The target is a prophage protein from Enterobacterales.

Target sequence: MHKQTFEAICHAENARALNLQAIAVLDMWMDTLTNHDEYEANKVAAIHTLIHAALEHIQKATEVRHVA

Starting nanobody, numbered sequentially rather than by an antibody scheme: EVQLVESGGGVVQPGRSLRLSCAASGFAFKFYNMHWVRQAPGKGLEWIGNIDFEGDTDYNPSLKSLVTISRDDSTNTLYLQMNSLRAEDTAIYYCARGPPLYDSSTDLGGFSSWGKGTLVTVSS

This is the structural model for those sequences.
């Protein structure tokens, strides 16, 4: 009912916060790499892209409330 | 160590064009969103625009017709082309490194490294 919907939104918001923390760690990881670390940088970039895509899904899940 | 070194500044006459360069080293330049910012005497910082890691540009609307930002990932160099310079364009011009990849700039405090700046003086 209302409680289950509220709990689901809270879980999604918590997941969003954890994914933002993961992005911050990936940014810090990228910051340790130079232009000579292209292979490793490509791996960090791939993970970064996946986490960003997950954030987009979480954002949509928390915004879908007024679709008629 | 991350370094950003601007060059190409100097004294220019009104109506002329000028191309500034920013040489980047010590980081994986091609994955970073890069910005140009300026500060006129006695004024605050004014964002000029950016170029993201994919090459797409976004500009301050008040400057869009006057500036073009480009990047060369093979030489780790960021460029600012300025046209039809006016006395009000007198400023210190900085390049700045934004966040990488799709962590698109939150502006302001999102710039992790700055150059020392290059002075452009448009003298009448």
């Amino acid at each position: 009912m209302h409680k289950q919907t509220f709990e689901a939104i809270c879980h999604a918001e918590n997941a969003r916060a954890l994914n933002l923390q993961a992005i911050a760690v990936l940014d810090m990881w990228m910051d340790t790499l130079t232009n000579h670390d292209e292979y490793e940088a490509n791996k960090v970039a791939a993970i970064h892209t996946l986490i960003h895509a997950a954030l987009e899904h979480i954002q949509k899940a928390t915004e879908v409330r007024h679709v008629a | 160590e991350v370094q950003l070194v601007e060059s190409g500044g100097g004294v220019v006459q009104p109506g002329r064009s000028l191309r500034l360069s920013c040489a980047a080293s010590g980081f994986a330049f091609k994955f970073y969103n890069m910005h140009w910012v300026r500060q006129a005497p006695g004024k605050g910082l004014e964002w000029i625009g950016n170029i993201d890691f994919e090459g797409d540009t976004d500009y301050n609307p008040s400057l869009k017709s006057l500036v073009t930002i480009s990047r060369d990932d093979s030489t780790n160099t960021l460029y600012l082309q300025m046209n039809s310079l006016r006395a009000e364009d007198t400023a210190i011009y900085y390049c700045a490194r934004g966040p990488p990849l799709y962590d698109s700039s939150t502006d302001l405090g999102g710039f992790s490294s700055w150059g020392k700046g290059t002075l452009v003086t448009v003298s009448s």

All structures and changes in binding described here are computed predictions, not laboratory measurements.

## Trial 1: Tyrosine at 100

Swapped into the starting design, our first lead, proline 100 to tyrosine is predicted to impair binding. The binder's Pro100, in the CDR3 loop, rests against the target's Asp27 and Met30. The variant cannot be placed reliably, so I can only infer that a large aromatic ring fits poorly where the compact proline sits.

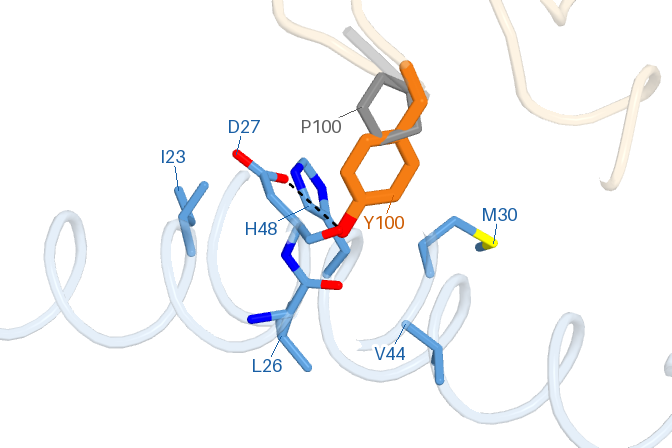
Proline 100 to tyrosine near target Asp27, Met30 and His48, with the old side chain in gray, the new one in orange and target residues in blue. Each close-up shows one of several predicted models, with close polar atoms joined by dashes; only those that persist from model to model count as bonds in the text.

## Trial 2: Leucine at 100

Next is proline 100 to leucine, whose predicted binding is weaker than the current lead's. Leucine could in principle pack against the target's Met30, but no dependable arrangement emerges. Taken with the tyrosine result, this suggests that proline's small size or constrained backbone matters more than hydrophobicity alone.

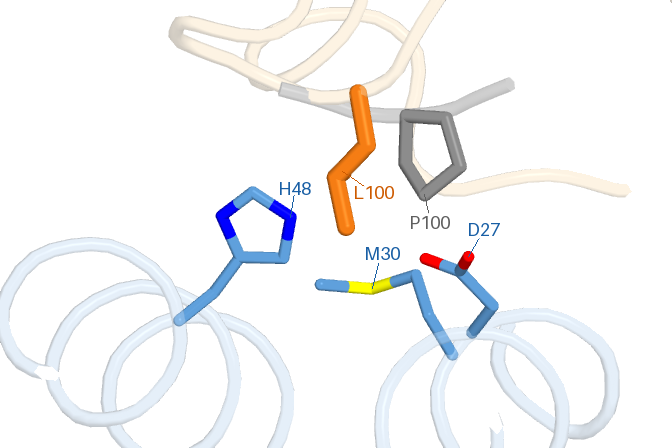
Proline 100 to leucine, with target Asp27, Met30 and His48.

## Trial 3: Serine at 102

With tyrosine 102 to serine, the binder is expected to hold more loosely than the current lead. Tyr102 in CDR3 lies against Thr49 and His52 on a target helix. The serine's contacts are uncertain, but so short a side chain presumably cannot cover the same surface.

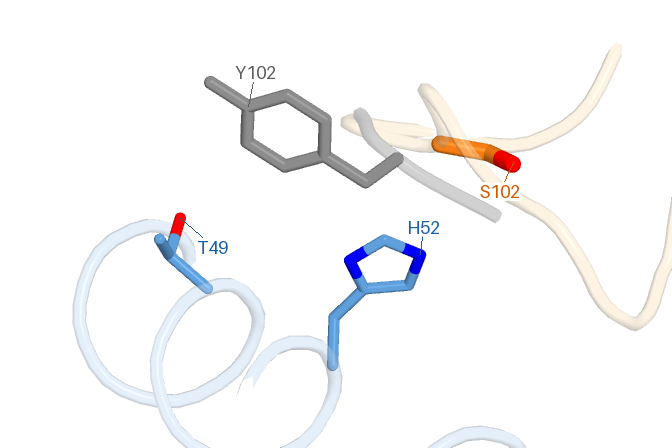
Tyrosine 102 to serine, overlaid on the earlier pose, with target Thr49 and His52.

## Trial 4: Histidine at 30, glutamine at 101

The prediction for lysine 30 to histidine together with leucine 101 to glutamine is a loss of binding. In the current lead, Lys30 of CDR1 forms a salt bridge with the target's Glu38, while Leu101 of CDR3 nestles against the target's Ala45 and His48. The variant has no trustworthy placement. A mostly neutral histidine would give up the charge pair, and glutamine would make a hydrophobic contact polar, but this trial cannot separate the two effects.

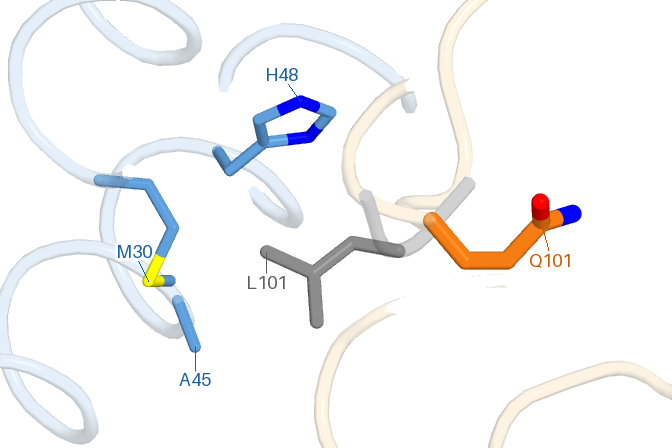
Leucine 101 to glutamine, overlaid on the earlier pose, with target Met30, Ala45 and His48.

## Trial 5: Tyrosine at 31

Phenylalanine 31 to tyrosine is computed to be detrimental. The binder's Phe31, in CDR1, sits among the target's Met30, Ala41, Asn42 and Ala45, a largely nonpolar patch well suited to a phenyl ring. The added hydroxyl may be awkward to accommodate in this version of the binder, though the variant's structure is too uncertain to show how.

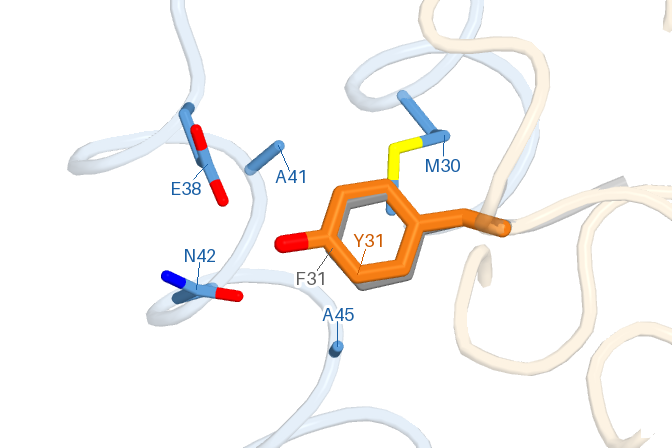
Phenylalanine 31 to tyrosine, overlaid on the earlier pose, with target Met30, Ala41, Asn42 and Ala45.

## Trial 6: Tryptophan at 27, valine at 28

Introduced together into the current lead, phenylalanine 27 to tryptophan and alanine 28 to valine boost predicted binding. Both lie in CDR1. At binder position 27, either ring only grazes the target loop of Leu33, Thr34 and Asn35. The binder's Ala28 merely brushes that loop and the target's Met30, whereas Val28 reaches the target's Ala41 and packs against it. That extra nonpolar contact is a plausible explanation, but neither substitution is tested alone. Both are carried forward.

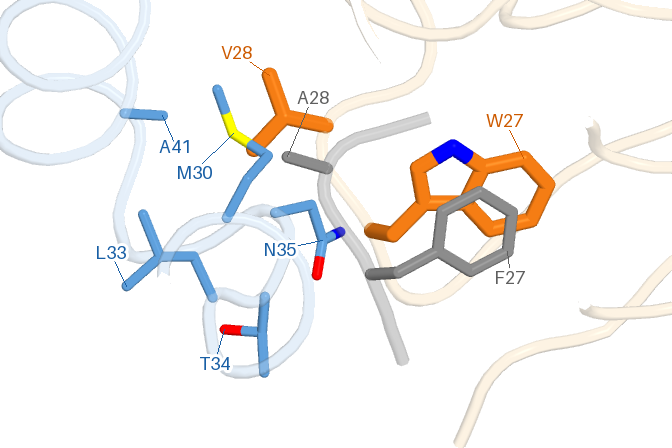
Phenylalanine 27 to tryptophan and alanine 28 to valine, with target Met30, Leu33, Thr34, Asn35 and Ala41.

## Trial 7: Leucine at 102

The variant here is tyrosine 102 to leucine, and its modelled binding is weaker than the current lead's. The binder's Tyr102 now covers the target's His48 as well as Thr49 and His52, while the leucine variant finds no convincing fit. Since serine also falls short, I suspect this histidine-flanked surface prefers a broad aromatic side chain.

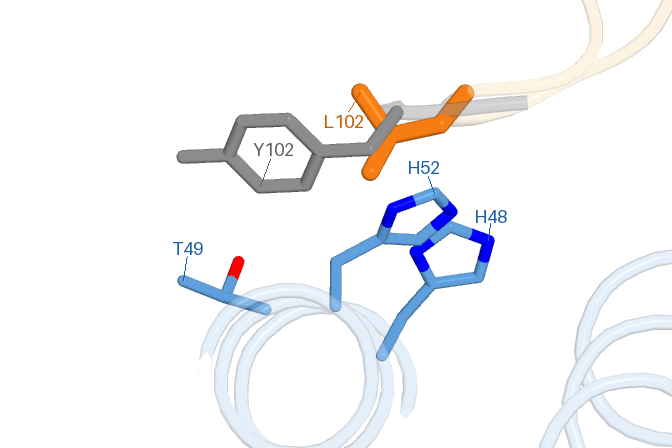
Tyrosine 102 to leucine, with target His48, Thr49 and His52.

## Trial 8: Proline at 32

With tyrosine 32 to proline, the binder is predicted to be far looser than the current lead. Tyr32 of CDR1 leans on the target's Met30, and the variant's contacts cannot be read with confidence. Proline removes both the aromatic ring and the backbone amide hydrogen, so it may cost packing and distort the loop at once.

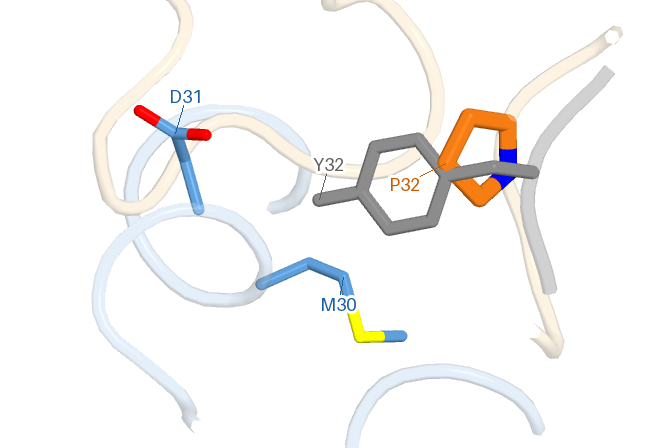
Tyrosine 32 to proline, overlaid on the earlier pose, with target Met30 and Asp31.

## Trial 9: Glutamate at 101

The computed result for leucine 101 to glutamate is a large loss. The binder's Leu101 offers a nonpolar surface to the target's Ala45 and His48. No reliable complex is obtained with glutamate, but partly burying a carboxylate would probably be costly, particularly with the target's Asp27 in the vicinity.

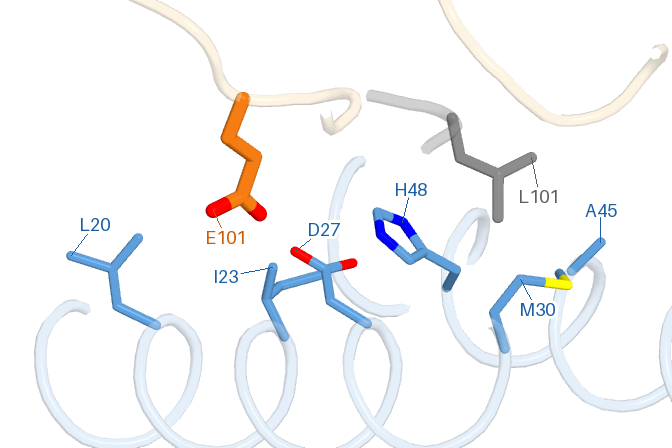
Leucine 101 to glutamate, overlaid on the earlier pose, with target Asp27, Met30, Ala45 and His48.

## Trial 10: Serine at 103

Aspartate 103 to serine comes out as beneficial in the prediction. Asp103 in CDR3 presses against the target's Ile23 and Asp27, putting two negative charges close together. Serine instead hydrogen-bonds to the target's Asp27 and His48, so the gain likely comes from exchanging repulsion for favorable polar contacts. Elsewhere, the binder's Val28 picks up packing against the target's Met30 and Leu33. Ser103 joins the current lead.

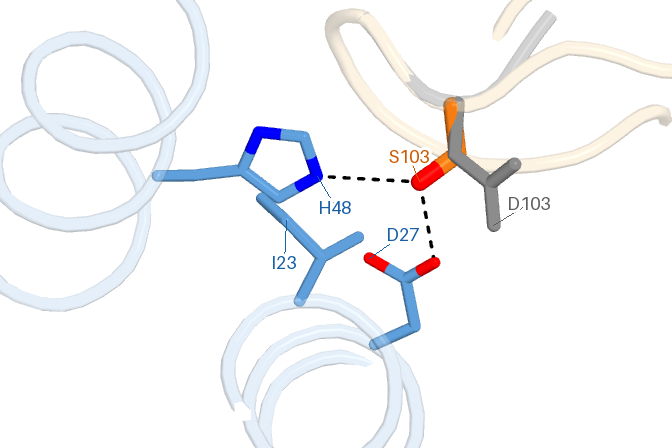
Aspartate 103 to serine, with target Ile23, Asp27 and His48.

## Trial 11: Threonine at 28

Placed in the current lead, valine 28 to threonine is predicted to impair binding severely. The binder's Val28 is at this point tucked among the target's Met30, Leu33, Thr34 and Ala41. Threonine has nearly the same shape but replaces a methyl group with a hydroxyl. Its placement is unresolved, yet so close a comparison suggests that this site favors a nonpolar side chain.

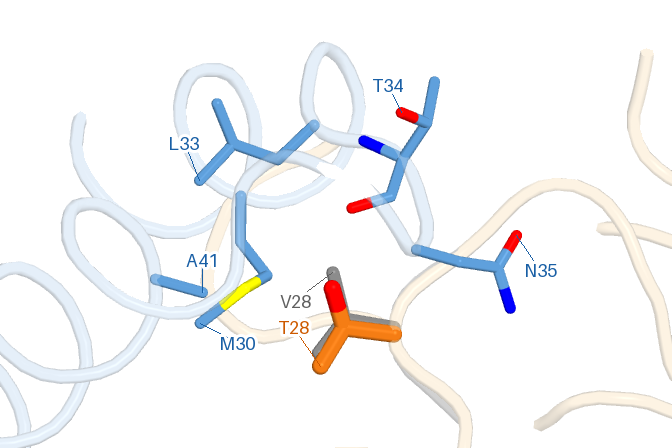
Valine 28 to threonine, overlaid on the earlier pose, with target Met30, Leu33, Thr34 and Ala41.

## Trial 12: Serine at 110

Now we come to glycine 110 to serine, whose predicted binding is stronger than the current lead's. Neither residue makes a lasting contact with the target from this CDR3 position, so direct contacts do not explain the result.

Elsewhere, the binder's Tyr32 gains hydrogen bonds to the target's Asp31 and the backbone of its Met30, and the binder's Pro100 regains packing against that methionine. The binder's Val28, meanwhile, lets go of the target's Met30 and Leu33. Replacing a flexible glycine may alter how the loops settle. Ser110 is kept.

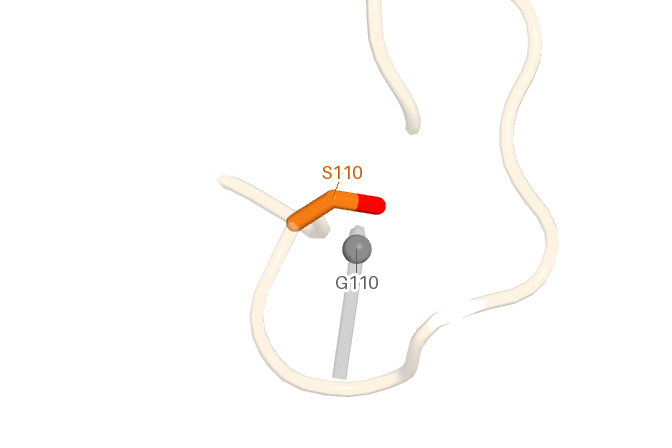
Glycine 110 to serine, with no target residue near enough to draw.

## Trial 13: Asparagine at 31

Phenylalanine 31 to asparagine gives a binder modelled as looser than the current lead. Asparagine still meets the target's Met30 but gives up the ring's packing against Ala41, Asn42 and Ala45. The binder also loses the Tyr32 hydrogen bonds and Pro100 contact acquired in the previous trial. A new hydrogen bond from binder Lys30 to target Asn42 apparently cannot compensate, which suggests that the ring helps seat the surrounding interface.

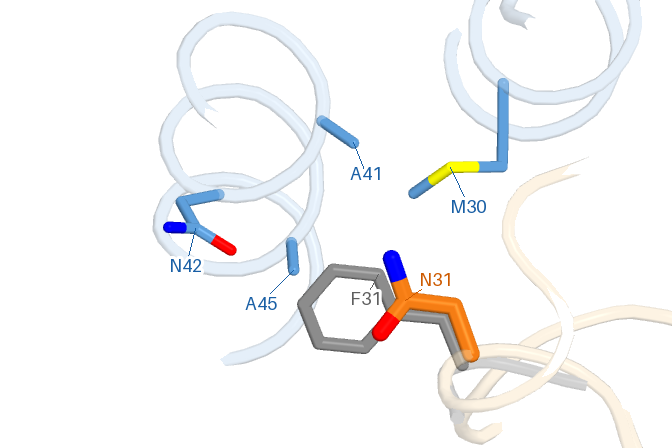
Phenylalanine 31 to asparagine, with target Met30, Ala41, Asn42 and Ala45.

## Trial 14: Proline at 31

For phenylalanine 31 to proline, the prediction is a large loss of binding. No well-defined complex emerges. Proline probably cannot span the target patch from Met30 to Ala45 as the phenyl ring does, and it may also bend CDR1, which would explain why it fares worse than asparagine.

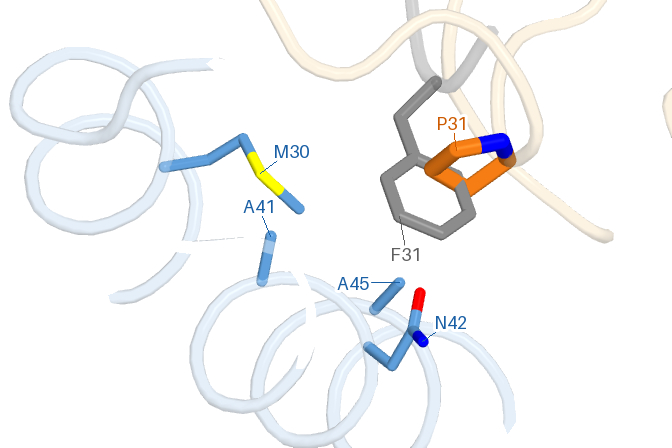
Phenylalanine 31 to proline, with target Met30, Ala41, Asn42 and Ala45.

## Trial 15: Tyrosine at 31 again

Tried in the current lead, phenylalanine 31 to tyrosine is computed to make little difference. Tyrosine preserves the packing against the target's Met30, Ala41, Asn42 and Ala45 and adds a hydrogen bond to Asn42, perhaps only repaying the cost of taking its hydroxyl out of water. The same substitution is unfavorable in trial 5, so tolerance seems to depend on the rest of the binder. Phe31 stays.

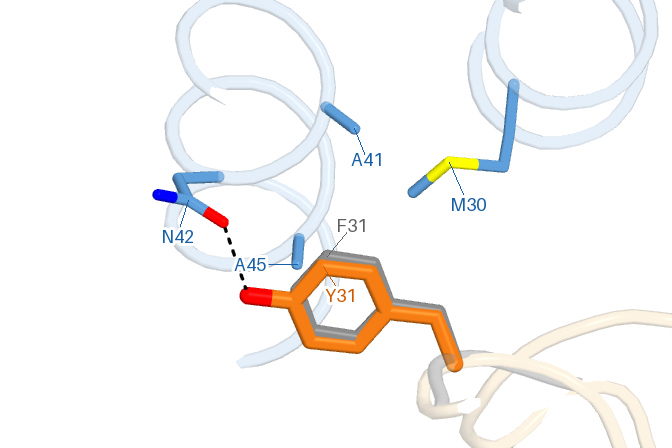
Phenylalanine 31 to tyrosine, with target Met30, Ala41, Asn42 and Ala45.

## Trial 16: Serine at 102 again

Swapped into the current lead, tyrosine 102 to serine sharply reduces predicted binding. Serine still touches the target's His52 and makes a backbone hydrogen bond to it, but the packing against the target's His48 and Thr49 is gone. As in the earlier trials at this position, the ring's broad coverage appears hard to replace.

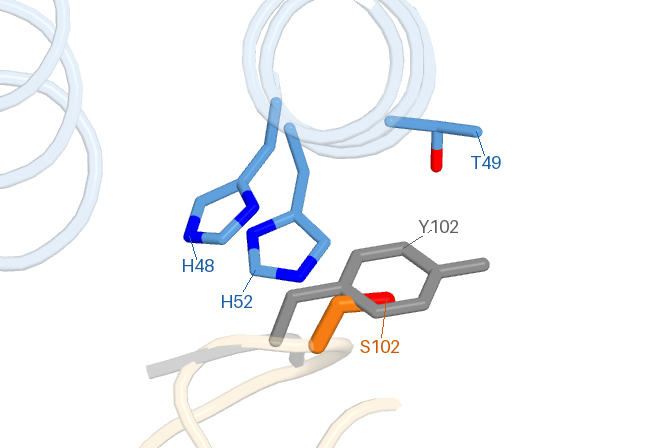
Tyrosine 102 to serine, with target His48, Thr49 and His52.

## Trial 17: Glycine at 99

This variant carries proline 99 to glycine, and its expected binding is on par with the current lead's. Neither residue engages the target consistently from this CDR3 position, and any added flexibility appears to be tolerated. The binder retains Pro99.

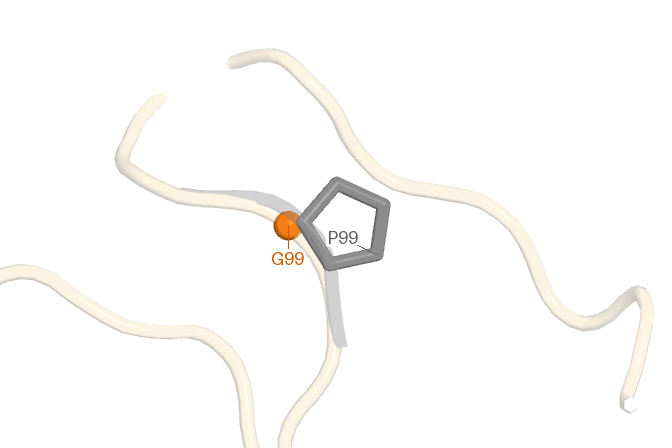
Proline 99 to glycine, with no target residue near enough to draw.

## What this target wants

The best design overall is the one from trial 12. It combines phenylalanine 27 to tryptophan, alanine 28 to valine, aspartate 103 to serine and glycine 110 to serine. Its predicted binding is far better than that of the starting design, although confidence in the modelled interface is only moderate.

Final sequence: EVQLVESGGGVVQPGRSLRLSCAASGWVFKFYNMHWVRQAPGKGLEWIGNIDFEGDTDYNPSLKSLVTISRDDSTNTLYLQMNSLRAEDTAIYYCARGPPLYSSSTDLGSFSSWGKGTLVTVSS

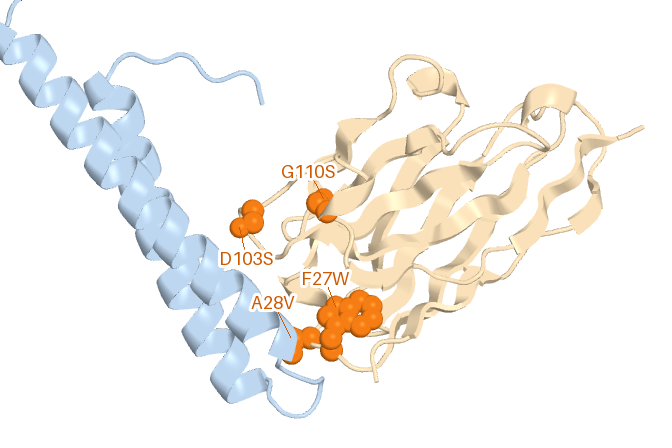
The whole final complex, with the target in pale blue, the binder in pale orange and side chains that differ from the start as orange spheres.

The predictions favor aromatic and nonpolar side chains from CDR1 and CDR3 laid against the target's helices. Binder position 31 prefers an aromatic ring, most dependably phenylalanine, over the target's Met30, Ala41, Asn42 and Ala45. Binder position 102 prefers tyrosine across the target's His48, Thr49 and His52. Around them, the binder's Tyr32 and compact Pro100 meet the target's Met30, its Val28 meets the target's Ala41, and its Leu101 meets the target's Ala45 and His48.

The target's acidic residues are best met, in these models, by positive or neutral polar partners. A small hydrogen-bonding serine at binder position 103 suits the target's Asp27. The binder's Lys30 and Arg97 form salt bridges with the target's Glu38 and Asp31, respectively, though neither is tested alone. Away from the contact surface, serine is favored over glycine at binder position 110.

The predictions argue against acidic side chains at binder positions 101 and 103, a polar replacement for Val28, larger residues in place of Pro100, and removing the aromatic ring at 31 or 102. They are also strongly against proline at binder position 31 or 32.